# Side-chain swaps in a minibinder against an AraC-type domain

The binder covered a surface of strands and loops on an AraC-type arabinose-binding/dimerisation domain-containing protein from Balneolales. This surface combined a glutamate-rich loop with hydrophobic and basic side chains nearby.

Target sequence: MAVRCEITYPSGDQFPERGILSETVHKNDHTALVVMHLAPGEELNEHTSKFPVWIQTMDGQGVLKTPTEEHEMRPGTWIFLNPSEEHAVYPSGDRILRFALVIMK

Starting binder, 90 residues: MKLKFPVKDNKEYKKKFKLPNSDREYVIRVKVNLKKRKISVNFYADDDDDDIPAYLSSKSIDLDEEYKSSNYFYITQDEKGETIEVEIIN

Computed backbone of the complex, before any changes:
Amino acid sequence: MAVRCEITYPSGDQFPERGILSETVHKNDHTALVVMHLAPGEELNEHTSKFPVWIQTMDGQGVLKTPTEEHEMRPGTWIFLNPSEEHAVYPSGDRILRFALVIMK
Amino acid sequence: MKLKFPVKDNKEYKKKFKLPNSDREYVIRVKVNLKKRKISVNFYADDDDDDIPAYLSSKSIDLDEEYKSSNYFYITQDEKGETIEVEIIN
């Protein structure tokens, strides 16, 4: 299997003025790497992922909420979710919340 | 564009549509959770990957809220609490 090297950098095109931007960096039969950008005041409401996922906060701040827990999202925070775990994501403050999803199929 | 959804049952609804100036299909997905007394509305582009949606906006409204707005849509509940209307902002 060939080596893949992906570099994601902030740019003007990666800063949504409103809403959500989902950037699929790489996807194959085994994994997906997605970078999410949530504008201030946006949310990603309660849902589950079909696959196990690691979430790594890249920039900004926010909160990940489950039915029983709340977890602060700060640059460097890693959160793991099983497919059955309902969760929602809320940006905090006036900066874009940017996080990576490492999806394991 | 205005889309109506029933909200009396713990069900999930999905409607696909096109906007006038785009060949791309979009999806509004509504999930009703009567136990939590919330209605979740998700707006995303239909890009042939239902497992990893290309979200554009996501909002929830409480069952007793009459109105919620986002940058992409408005949510209005009827007076009887039996339906919601989602109006897409183009």
């Amino acid at each position: 299997m060939a080596v893949r090297c992906e570099i994601t950098y902030p740019s003007g095109d990666q800063f949504p003025e409103r809403g959500i931007l989902s950037e699929t960096v790489h996807k194959n039969d085994h994994t997906a790497l997605v970078v999410m950008h949530l504008a201030p005041g946006e949310e990603l409401n309660e849902h589950t992922s079909k696959f196990p996922v690691w979430i790594q906060t890249m920039d900004g701040q926010g909160v990940l909420k489950t039915p029983t827990e709340e977890h602060e999202m700060r640059p460097g925070t890693w959160i793991f979710l099983n497919p059955s775990e309902e969760h929602a994501v809320y940006p905090s403050g006036d900066r874009i919340l940017r996080f990576a999803l490492v999806i394991m199929k | 564009m205005k889309l109506k959804f029933p909200v009396k049952d713990n069900k999930e609804y999905k409607k696909k549509f096109k906007l006038p100036n785009s060949d791309r299909e979009y999806v509004i997905r509504v999930k009703v959770n009567l136990k939590k007394r919330k209605i979740s509305v998700n707006f995303y582009a239909d890009d042939d990957d239902d497992d990893i949606p290309a979200y554009l906006s996501s909002k929830s409204i409480d069952l007793d809220e009459e109105y919620k707005s986002s940058n992409y849509f408005y949510i209005t509940q009827d007076e009887k609490g039996e339906t919601i209307e989602v109006e897409i902002i183009n």

Initially, the binder's fifth strand ran along target Ile20, Ser22 and the Gly41–Asn45 loop segment, while its fourth strand also reached target Asn45. All structures and effects were computed, and none was measured in a laboratory. Each design was built from, and compared with, the best so far, called the working design.

## Asp50→Pro, Leu56→Ile and Lys59→Arg

Together, these swaps improved predicted binding. Binder Arg59 exchanged the lysine's hydrogen bond to the target Gly41 backbone for a salt bridge with target Glu42, a pairing suited to this acidic loop. Binder Ile56 preserved backbone pairing with target Ile20, and position 50 had no lasting contact before or after. No swap could be credited individually, and all three entered the working design.

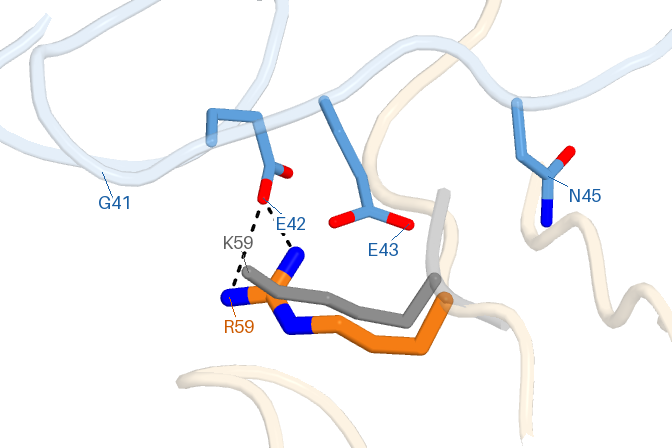
Binder Lys59→Arg beside target Gly41, Glu42, Glu43 and Asn45, with the old side chain gray, the new one orange and target residues blue. These views use one predicted model apiece and draw its polar contacts as dashes; the discussion ignores those that don't recur across predictions.

## Asp48→Glu and Asp49→Leu

The predicted effect was negative. Binder Asp49 had formed a salt bridge with target Lys27, whereas leucine could only rest against it, which may explain the decline. Binder position 48 stayed clear of the target, and Tyr55 lost its backbone hydrogen bond to target Ser22. Both aspartates were retained.

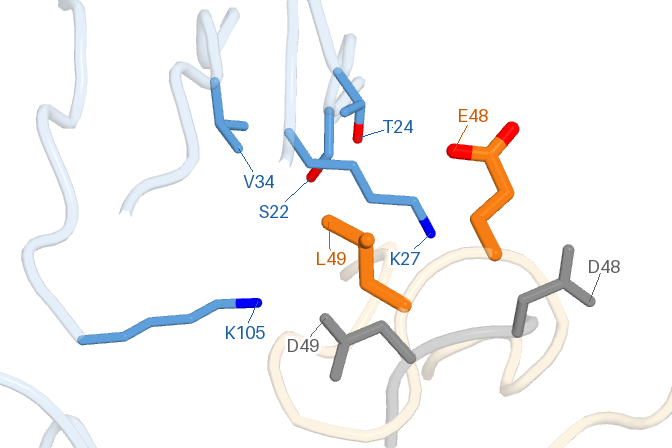
Binder Asp48→Glu and Asp49→Leu with target Ser22, Thr24, Lys27, Val34 and Lys105.

## Ile56→Val

This swap reduced predicted binding. Binder valine made the same backbone hydrogen bond to target Ile20 as isoleucine, so the contacts left the result unexplained. Ile56 stayed.

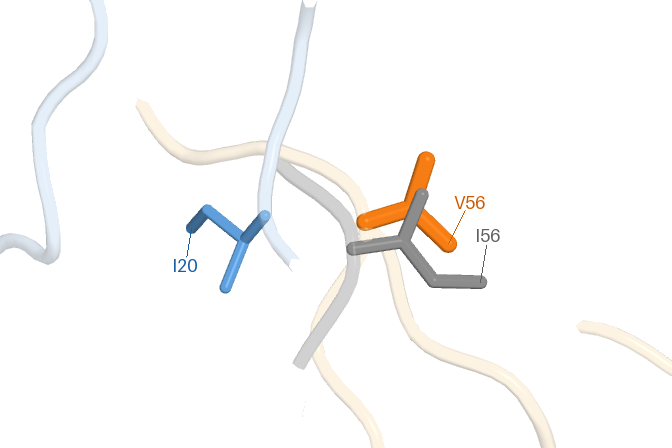
Binder Ile56→Val next to target Ile20.

## Lys38→Gln and Tyr55→Ile

Predicted binding fell with this pair. Neutral Gln38 gave up the binder's lysine salt bridge at that position with target Glu46, although binder Lys36 formed one instead. Binder Tyr55 had lain against target Ile20 and Leu44 and hydrogen-bonded through its backbone to Ser22; the smaller isoleucine kept only Leu44. Either loss could have mattered, and neither swap was kept.

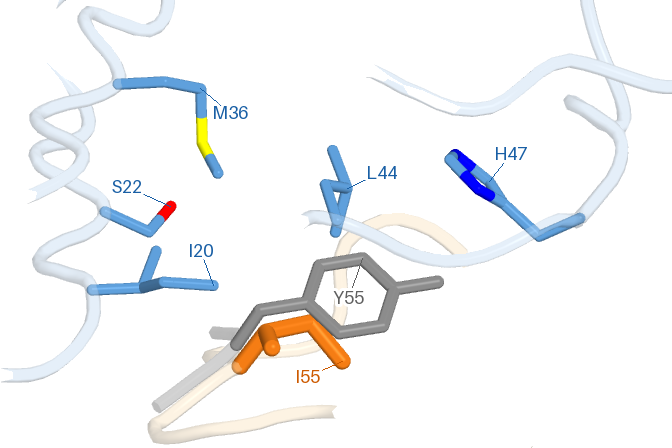
Binder Tyr55→Ile among target Ile20, Ser22, Met36, Leu44 and His47.

## Arg29→Lys

Despite conserving charge, the swap had a negative predicted effect. Binder Arg29 had grazed target His47, lysine found no stable partner, and binder Ser60 lost a hydrogen bond to target Asn45. Arginine's longer reach may have helped, though the evidence was thin. It remained in place.

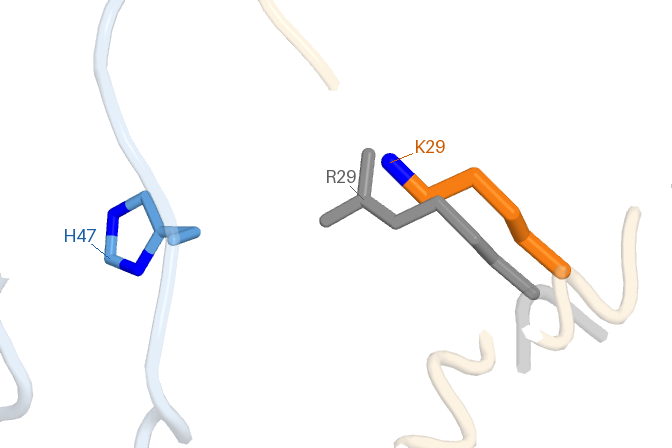
Binder Arg29→Lys near target His47.

## Asn71→Gly

Predicted binding was improved. Binder Asn71 had leaned on target Arg18, whereas glycine made backbone hydrogen bonds to both Arg18 and Glu42. Having no side chain, glycine can adopt unusual backbone angles, and it probably let this loop approach more closely. Binder Arg59 also gained a hydrogen bond to the target Gly41 backbone. Gly71 joined the working design.

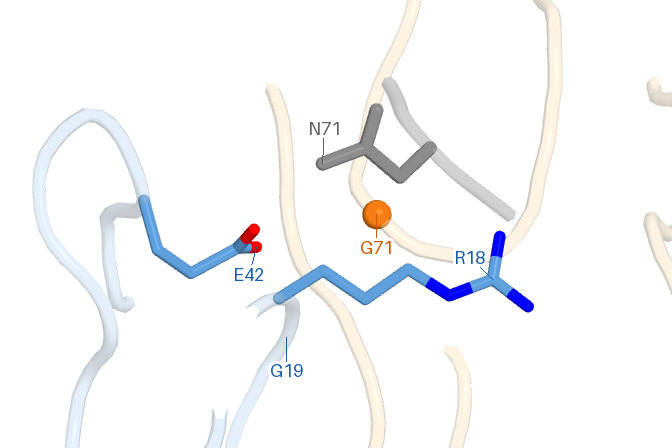
Binder Asn71→Gly with target Arg18, Gly19 and Glu42.

## Lys36→Asn, Ile56→Val and Gly71→Asp

The combination lowered predicted binding. Binder Asp71 lay against target Arg18 but lacked glycine's backbone bonds to Arg18 and Glu42. Binder Val56, already unfavorable alone, still paired with target Ile20, and Asn36 brushed target Glu86 where lysine had no steady partner. Positions 56 and 71 were both plausible causes, and the design was set aside.

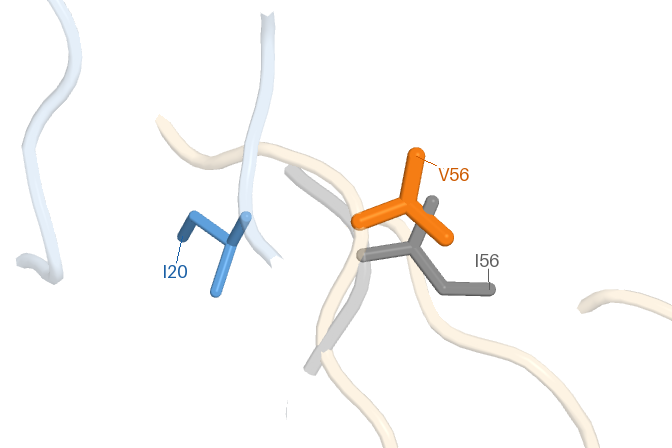
Binder Ile56→Val alongside target Ile20.

## Ser70→Thr

The predicted effect was strongly negative. Binder Ser70 had hydrogen-bonded to target Glu42. Threonine made no lasting contact, and neighboring Gly71 lost its own bond to that glutamate. Since the hydroxyl was conserved, the added methyl group likely disturbed a closely fitted loop. Serine was retained.

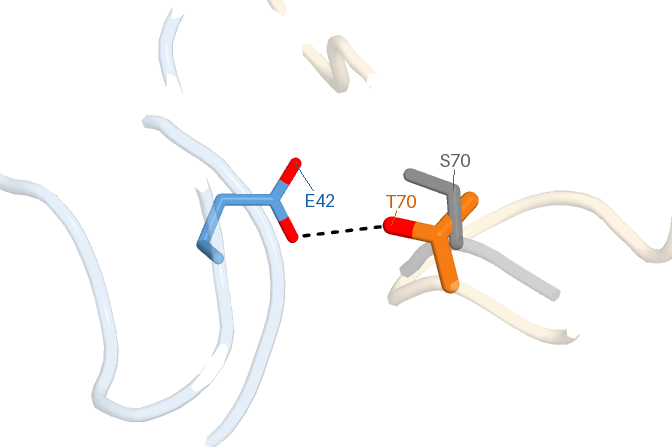
Binder Ser70→Thr beside target Glu42.

## Lys36→Leu and Asp49→Glu

This design had reduced predicted binding. Binder Asp49, by then salt-bridged to target Lys105, gave way to a glutamate that only skimmed target Lys27. Neither residue at binder position 36 engaged the target consistently. The result suggested that length mattered alongside charge at position 49, although that swap was not isolated. Both were dropped.

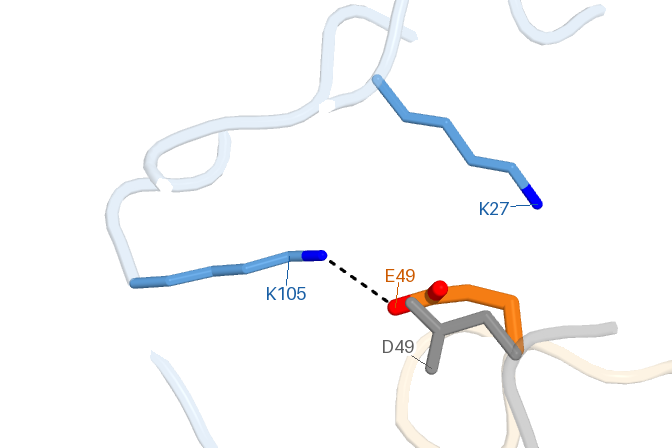
Binder Asp49→Glu with target Lys27 and Lys105.

## Ser57→Thr and Gly71→Gln

Predicted binding dropped sharply. Binder Thr57 hydrogen-bonded to target Glu42, which serine had only grazed in the working design. However, Gln71 traded glycine's backbone bonds for side-chain contact with target Arg18, and binder Ser58 lost its backbone bond to target Glu42. The losses apparently outweighed the gain, and neither swap was carried forward.

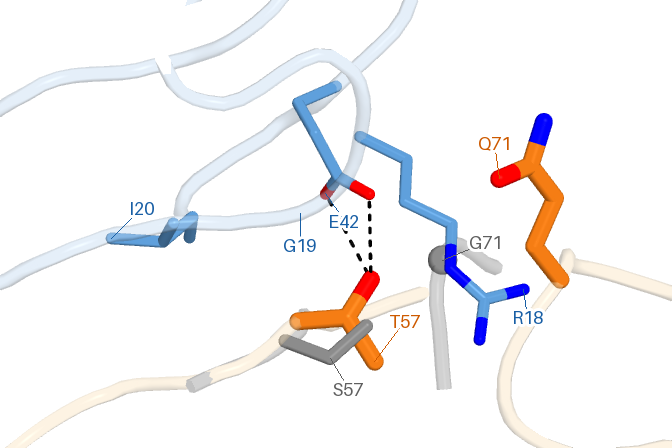
Binder Ser57→Thr and Gly71→Gln with target Arg18, Gly19, Ile20 and Glu42.

## Ser40→Thr and Gly71→Asn

A large negative effect was predicted. Binder Thr40 reproduced serine's packing against target Asn45 and its hydrogen bond to Glu46. Restoring binder Asn71 again removed the backbone bonds to target Arg18 and Glu42, making it the likelier cause, though threonine may have contributed. The working design stood.

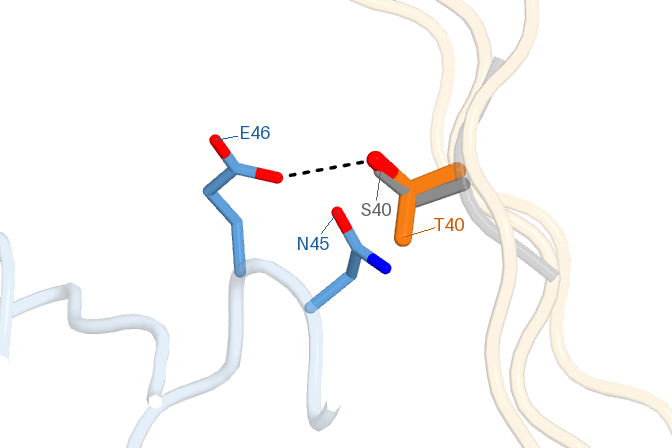
Binder Ser40→Thr beside target Asn45 and Glu46.

## Val41→His

This single swap greatly reduced predicted binding. Binder Val41 had bonded to target Asn45 through its backbone, and with histidine the complex could not be modelled reliably. A larger, polar ring may have disrupted the fourth strand's packing, but no contacts were available to confirm this. Valine stayed.

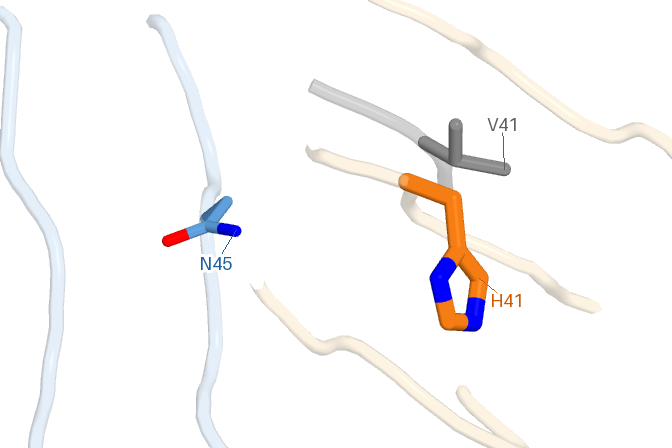
Binder Val41→His near target Asn45.

## Arg29→Glu, Ala54→Ile and Tyr55→Lys

Predicted binding was much reduced, and no dependable binding arrangement emerged. Binder Tyr55 had rested on target Ile20, Met36 and Leu44, a hydrophobic patch poorly suited to a charged lysine. Binder Arg29 and Ala54 had only light contact with target His47 and Ser22, respectively. Tyrosine's removal was thus the leading suspect, and the design was discarded.

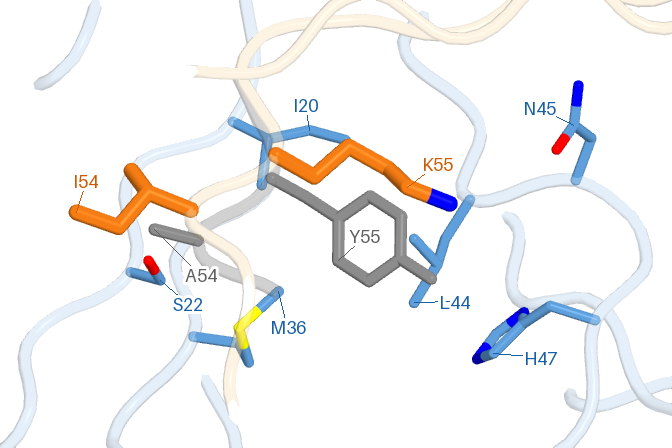
Binder Ala54→Ile and Tyr55→Lys with target Ile20, Ser22, Met36, Leu44, Asn45 and His47.

## Tyr55→Lys and Arg59→Leu

The pair had a severely negative predicted effect and left the binder's placement uncertain. Besides removing the aromatic ring from the hydrophobic patch, it eliminated the charge with which binder Arg59 had bridged target Glu42 and Glu43. Both designs containing Lys55 fared very poorly, but neither tested it alone. Tyr55 and Arg59 remained.

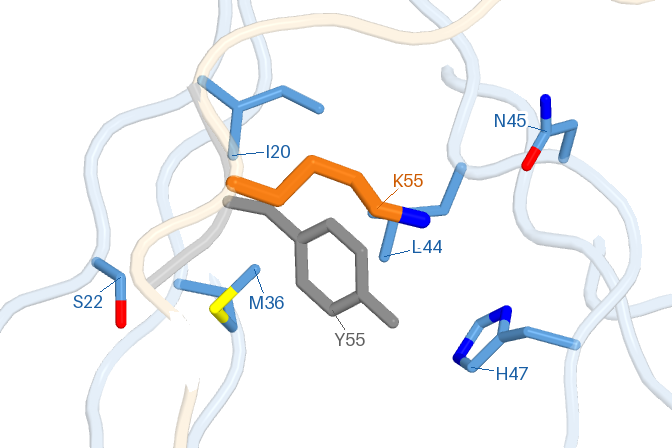
Binder Tyr55→Lys among target Ile20, Ser22, Met36, Leu44, Asn45 and His47.

## Asn10→Gly and Ala54→Ile

The predicted effect was positive. Binder position 10 remained out of steady contact, and Ile54, like alanine, just brushed target Ser22. Elsewhere, binder Arg29, Lys38 and Asn42 gained hydrogen bonds to target Glu46, Tyr90 and Asn45, respectively, while binder Val41, Ser58 and Arg59 lost bonds to the acidic loop. The benefit seemed indirect and could not be assigned to either swap. Both entered the working design.

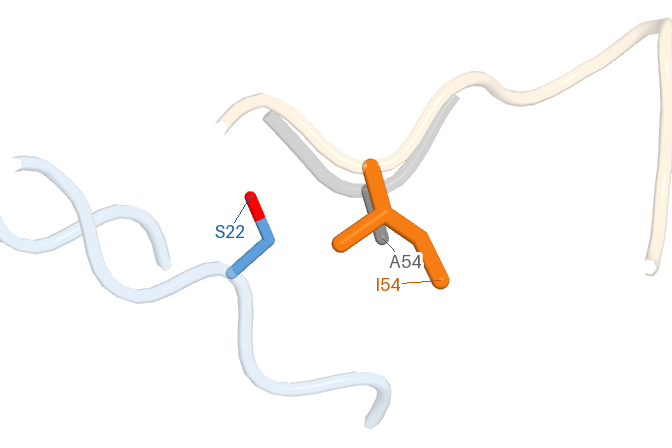
Binder Ala54→Ile next to target Ser22.

## Asn42→Ser and Ser70→Tyr

These swaps weakened predicted binding. Binder Asn42 had bonded to the backbone of target Asn45 and Glu46, whereas the shorter serine bonded only to Asn45. Bulky Tyr70, like threonine earlier, lost binder Ser70's hydrogen bond to target Glu42. Either change could have been responsible, and neither was adopted.

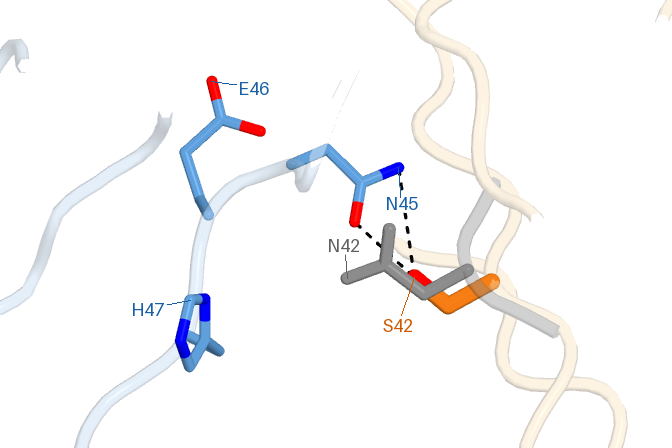
Binder Asn42→Ser with target Asn45, Glu46 and His47.

## The best design

The best design carried Asn10→Gly, Asp50→Pro, Ala54→Ile, Leu56→Ile, Lys59→Arg and Asn71→Gly. Its predicted binding was greatly improved over the start, and its interface was modelled with confidence.

Final binder: MKLKFPVKDGKEYKKKFKLPNSDREYVIRVKVNLKKRKISVNFYADDDDPDIPIYISSRSIDLDEEYKSSGYFYITQDEKGETIEVEIIN

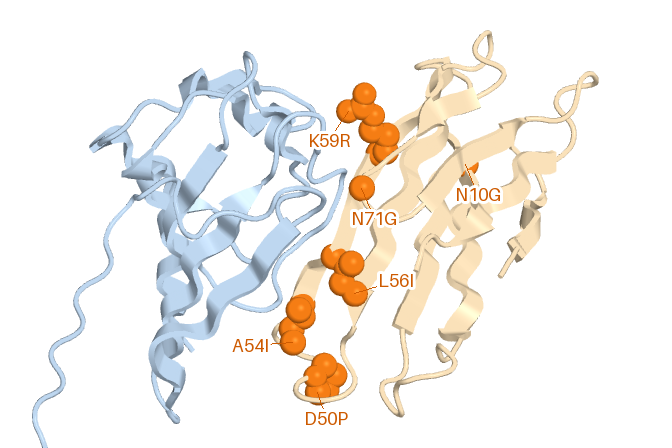
The final complex, with the target pale blue, the binder pale orange and side chains differing from the start as orange spheres.

## What the predictions favored

The interface centered on the target's Gly41–Glu46 loop segment, held by binder Ser40, Asn42, Ser57, Ser58, Arg59 and Ser60, largely through hydrogen bonds. The predictions favored a small hydroxyl at binder position 70 and glycine at 71, which together engaged target Glu42 and Arg18. On the hydrophobic side, they favored aromatic Tyr55 over target Ile20 and Leu44, with isoleucine rather than valine at binder position 56.

At the margins, the favored designs paired binder Lys38 with target Glu46 and binder Asp49 with a target lysine, although these preferences came from combined swaps. Single swaps supported keeping binder Arg29 and Val41.

The predictions argued against added bulk at binder positions 70 and 71, histidine at 41 and, less directly, a charge at 55. Chemical similarity offered little protection, since Arg29→Lys, Ile56→Val and Ser70→Thr each reduced predicted binding.